Residue swaps in a minibinder against a Cro/C1-type helix-turn-helix domain protein

The target was a Cro/C1-type helix-turn-helix domain protein: MKLSIYLSQLPRGGKSKFAQEIGISKSFLRQLELGIAKIPIQVAKKIESCTSGKVTKAELRPDVWD

The starting binder was: SEKRRRIFLKDAIVNARTAIKLVKDDAEVKDMLVVAKAIKEALEPIGDKEALNLIQEVIDILEKYRGKKLPKKEKKEVIKKLKKVIKRAKKLAQ

Predicted starting complex, target first:
């Protein structure tokens, strides 16, 4: 599942809670969601863990995990 | 593998550029730290002591300022070290 789709399904306040869980600001999460900043490999692993595998590290970084 | 080595070096370079932009934009220090730690993780399999020392120095500076504004002096120091990481990583990728 794409990160943007996963985040769009969250209830009100869910993006802010997700950013806190990852340990980043909501502003930086927005940059990652939009593709403005590339998702670091370690952050991709954290997103996979925090989404219980719904957003995989392979989806986030197919250049690393194919 | 050699392919994975190039991927990790490229990731470190891209993340270092992201970190420089975050510092210049006065982003929250926690964002800078997440990216700096990601740079360290990408460089650990490479094993280059110079690059690892540089990124560890960046992390040590940033850890002092969690929840605080990064002072102008430290911004310049962090940017300088991140530029050195980029230069070193590019050399290692040749």
């Amino acid at each position: 599942m794409k990160l943007s789709i996963y985040l769009s399904q969250l209830p009100r306040g869910g993006k802010s809670k997700f950013a806190q869980e990852i340990g980043i600001s909501k502003s930086f999460l927005r940059q990652l969601e939009l593709g403005i900043a590339k998702i670091p490999i370690q952050v991709a692993k954290k997103i996979e863990s925090c989404t219980s595998g719904k957003v995989t590290k392979a989806e986030l970084r197919p250049d690393v995990w194919d | 593998s050699e392919k994975r080595r190039r991927i990790f070096l490229k990731d470190a370079i891209v993340n270092a550029r992201t970190a420089i932009k975050l510092v210049k934009d006065d982003a929250e220090v926690k964002d800078m730290l997440v990216v700096a730690k990601a740079i360290k993780e990408a460089l650990e399999p490479i094993g280059d002591k110079e690059a690892l020392n540089l990124i560890q120095e960046v992390i040590d500076i940033l850890e002092k300022y969690r929840g605080k504004k990064l002072p102008k002096k430290e911004k310049k120091e962090v940017i300088k070290k991140l530029k050195k990481v980029i230069k070193r990583a590019k050399k290692l990728a040749q």

All structures and binding outcomes here were computed, and none was checked by experiment.

The first variant swapped A to L at position 38, in the binder's second helix, where alanine rested against target P40. Predicted binding was far weaker than for the parent sequence, meaning the best design so far. No reliable complex emerged, probably because leucine was too bulky for such a close fit.

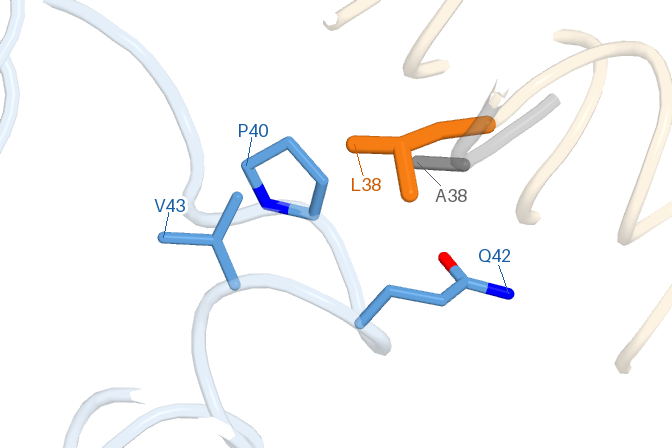
Binder A to L at position 38, with the old side chain gray, the new one orange, and target P40, Q42 and V43 blue. Here and below, any dashes link polar atoms that lie close in one sampled model; the text goes by what most predictions agree on, which may be fewer bonds.

In the first helix, D to P at position 11 replaced an aspartate that touched target I41 and formed a salt bridge with target R61. The variant was far inferior by the score. Its placement was uncertain, and proline may have distorted the helix besides removing the charge.

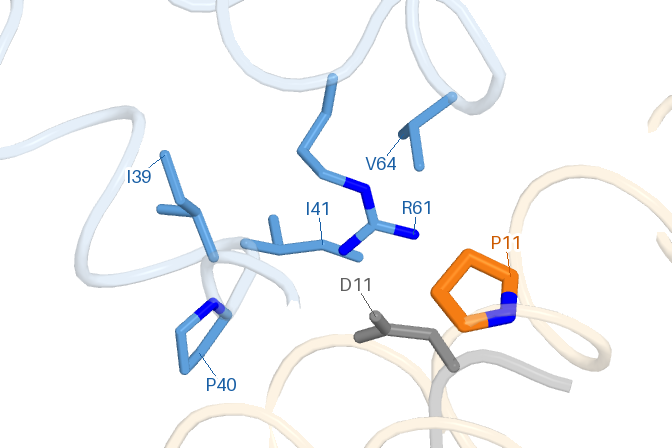
Binder D to P at position 11, with target I39, P40, I41, R61 and V64.

Next came K to T at position 30, where the second-helix lysine lay against target I24 and S25. This was expected to reduce affinity sharply. No dependable binding mode remained, perhaps because short, branched threonine lacked lysine's reach.

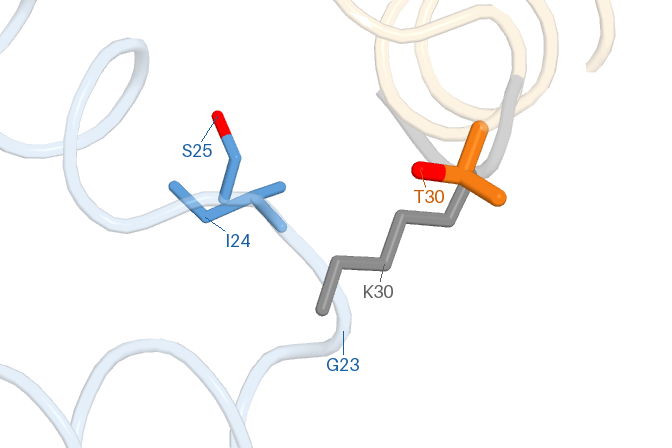
Binder K to T at position 30, beside target G23, I24 and S25.

Swapping D to L at position 31 removed an aspartate that hydrogen-bonded to both the backbone and side chain of target S25 and nestled against S25 and F28. The variant was predicted to bind much more weakly, with no clear docking position. Leucine's side chain cannot form hydrogen bonds, which likely mattered.

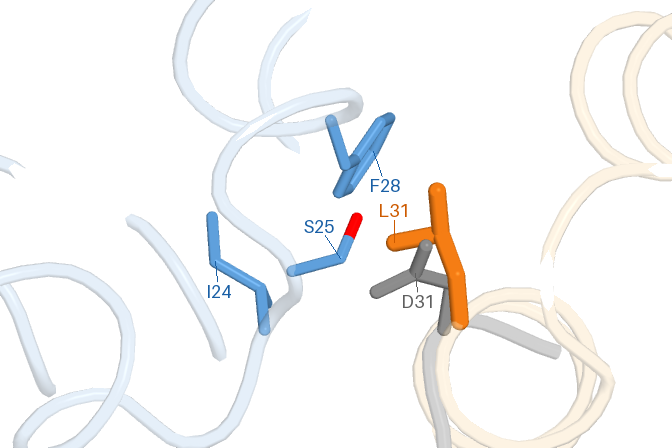
Binder D to L at position 31, with target I24, S25 and F28.

Another variant tried D to H at position 11, at the contact with target I41 and R61. Predicted binding was far weaker, and the complex was poorly defined. Since histidine disrupts helices less than proline, the lost negative charge seemed the shared cause.

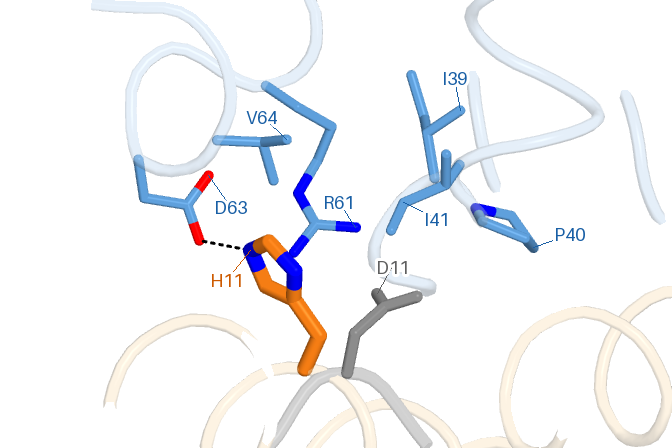
Binder D to H at position 11, among target I39, P40, I41, R61, D63 and V64.

With K to N at position 30, the lysine lying along target I24 and S25 was replaced again. The result was inferior by the score. Asparagine hydrogen-bonded to the backbone of target G23, which may have partly offset the lost packing and made it less costly than threonine.

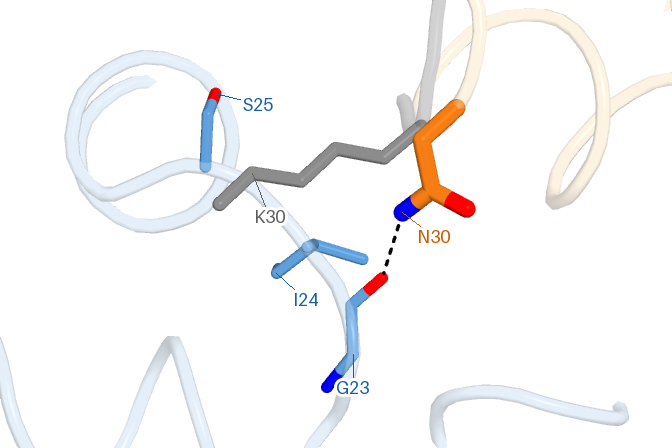
Binder K to N at position 30, near target G23, I24 and S25.

The swap of D to S at position 31 put a small polar residue where aspartate had met target S25 and F28. It was expected to reduce affinity greatly. The binder could not be placed reliably, suggesting that a short, neutral hydroxyl could not reproduce the carboxylate's hydrogen bonds.

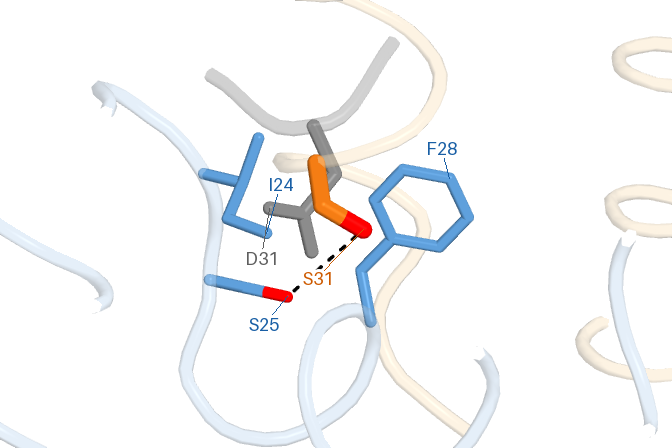
Binder D to S at position 31, facing target I24, S25 and F28.

Then D to I at position 31 offered the same target residues, S25 and F28, a branched hydrocarbon. This variant was far inferior by the score and gave no trustworthy complex. Together, the three replacements pointed to a need for aspartate's particular bonding with target S25.

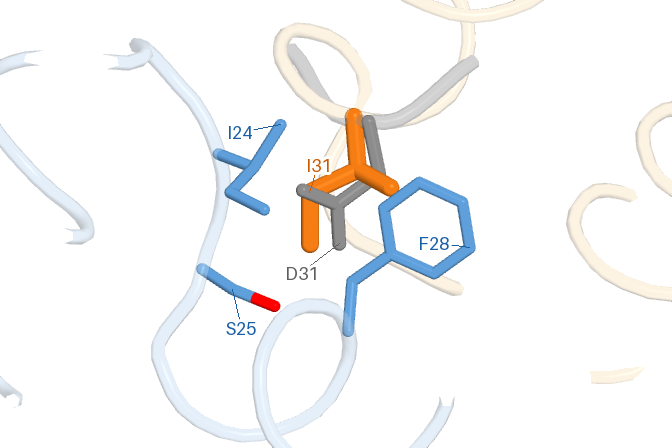
Binder D to I at position 31, overlaid on the parent's pose, with target I24, S25 and F28.

Back in the first helix, N to I at position 15 changed a residue touching target P40. Predicted binding was weaker. Isoleucine still reached P40, but binder F8 lost its contact with target I41, so the branched side chain may have nudged the helix.

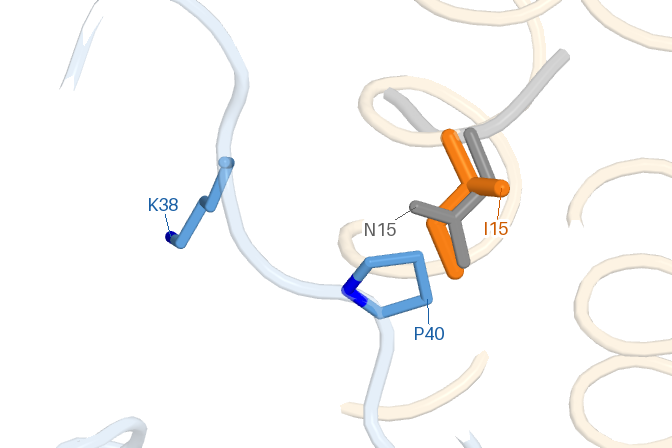
Binder N to I at position 15, beside target K38 and P40.

The next swap, A to S at position 42, involved a second-helix alanine with no consistent target contact. Predicted binding was essentially unchanged, and the parent sequence was kept. Serine only grazed target I41, apparently too lightly to matter.

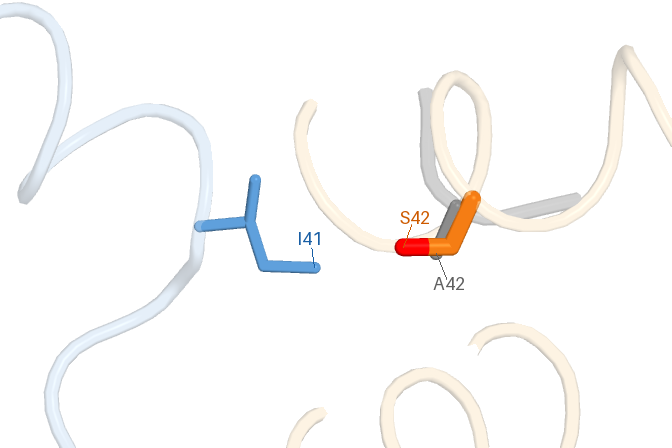
Binder A to S at position 42, with target I41.

Changing V to S at position 34 replaced a second-helix valine seated against target I24. The variant was predicted to bind far more weakly. No convincing arrangement was found, plausibly because small, polar serine could not cover that hydrophobic side chain.

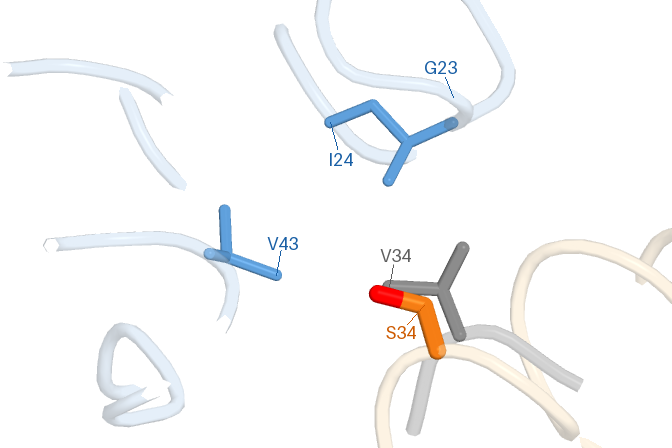
Binder V to S at position 34, near target G23, I24 and V43.

The swap of L to A at position 22 shortened a first-helix side chain that leaned on target F28. Predicted binding was much weaker, and the binder's location became uncertain. Alanine was presumably too short to reach the aromatic ring.

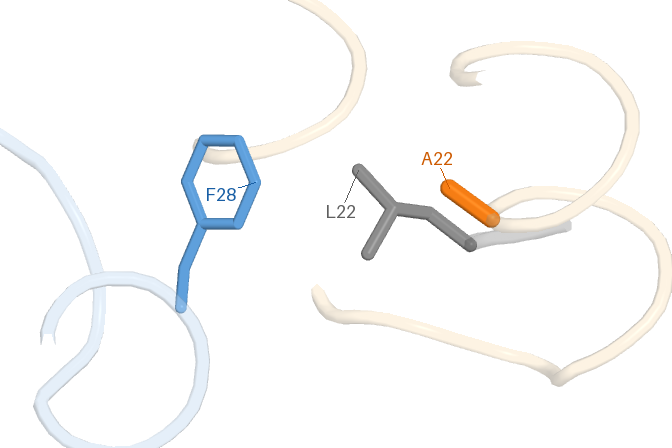
Binder L to A at position 22, with target F28.

With N to K at position 15, a positive charge replaced the amide beside target P40. This was expected to reduce affinity severely. There was no reliable complex to inspect, but repulsion from target K38 or R61 was a possible cause.

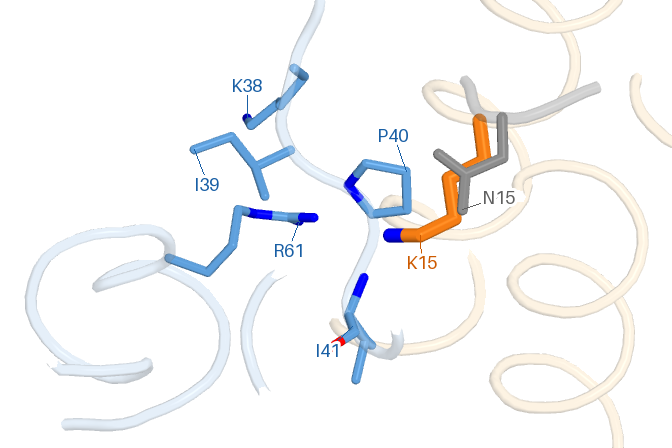
Binder N to K at position 15, among target K38, I39, P40, I41 and R61.

Next, A to S at position 38 added a hydroxyl to the side chain resting on target P40. The variant was far superior by the score and became the parent sequence. Serine kept the P40 contact and hydrogen-bonded to the backbone of target Q42, so it seemed small enough to fit where leucine had not, while adding a polar anchor.

Other contacts shifted too. Binder E28 met target S25, binder V34 reached target V43, and binder E41 formed a salt bridge with target K45. Meanwhile, binder I7 left target V64, and binder F8 and D11 left target I41. Some of the gain may therefore have come from a reseating that favored the second helix.

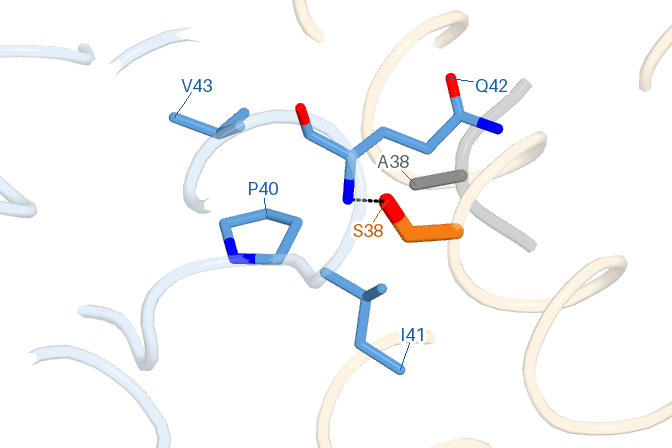
Binder A to S at position 38, with target P40, I41, Q42 and V43.

On that background, E to D at position 28 shortened a loop residue touching target S25. Predicted binding was weaker. Aspartate kept the charge but only brushed S25, suggesting that glutamate's length was what counted.

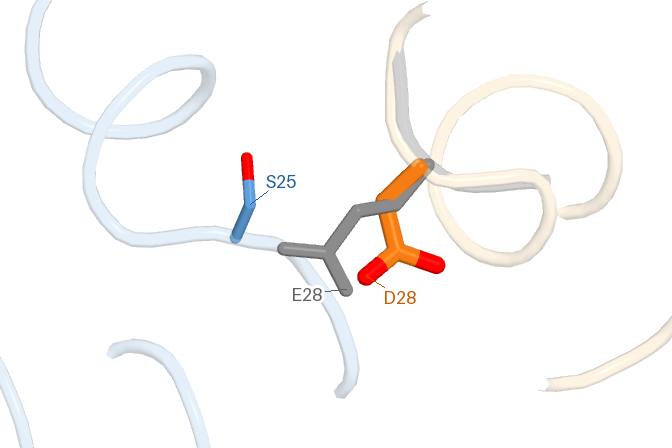
Binder E to D at position 28, beside target S25.

The swap of K to R at position 21 altered a first-helix lysine that had no lasting contact with the target. The variant was about level by the score and was not carried forward. Arginine hydrogen-bonded to target Q31, but such a bond may add little where water competes for it.

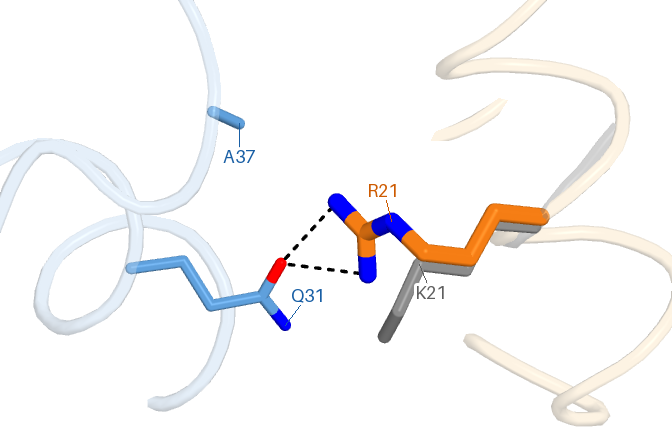
Binder K to R at position 21, with target Q31 and A37.

In the loop, A to S at position 27 changed another residue without a regular partner on the target. It was predicted to bind more weakly. Serine had no such partner either, so the contacts did not explain the loss.

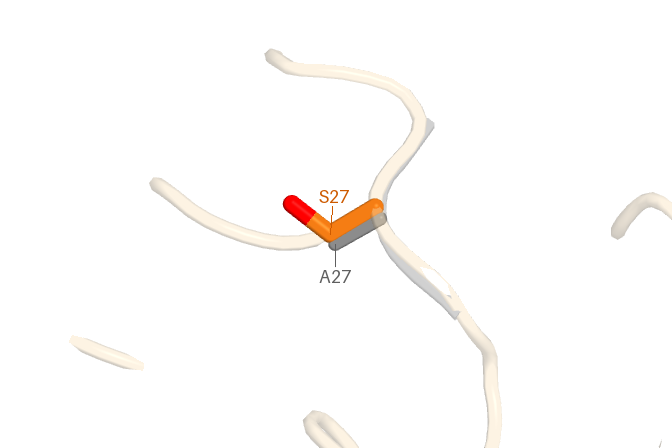
Binder A to S at position 27, with no target residue close enough to show.

Swapping N to F at position 15 replaced an asparagine that, in this parent sequence, only skimmed target K38 and P40. It was expected to enhance affinity and was kept. Phenylalanine lay against target K38, I39 and P40, and its broad, uncharged ring probably suited that stretch better than isoleucine or lysine, although those were tried on the earlier parent. Binder K3 gained a salt bridge with target D66, and binder E41 traded its bridge with target K45 for contact with target Q42. Binder V34 lost target V43, and binder S38 lost its hydrogen bond to the target Q42 backbone, so that bond was apparently dispensable here.

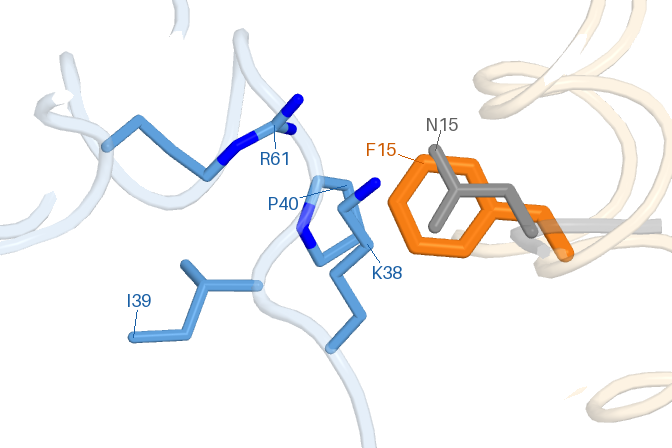
Binder N to F at position 15, with target K38, I39, P40 and R61.

The best design combined A to S at position 38 with N to F at position 15. Its interface was modelled with confidence, and it was predicted to bind far more tightly than the start.

Its sequence was: SEKRRRIFLKDAIVFARTAIKLVKDDAEVKDMLVVAKSIKEALEPIGDKEALNLIQEVIDILEKYRGKKLPKKEKKEVIKKLKKVIKRAKKLAQ

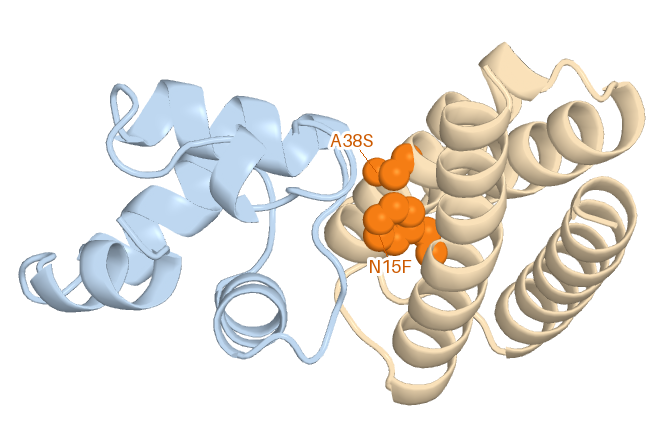
The final complex, with the target pale blue, the binder pale orange and the changed side chains as orange spheres.

Overall, the predictions favored a binder that held two patches of this target. Around target I24, S25 and F28, they favored aspartate at binder position 31 for hydrogen bonds, long side chains at 28 and 30, and hydrophobic ones at 22 and 34. Along target K38 to Q42, they favored an aromatic ring at binder position 15 and small, polar serine at 38. Aspartate at binder position 11 completed that patch, pairing with target K38 and R61 in the final model despite the like charge of nearby target D63.

The binder changes to avoid, by these predictions, were bulk at 38, lysine or isoleucine at 15, serine at 27, shorter side chains at 22, 28, 30 or 34, and replacement of the aspartates at 11 and 31.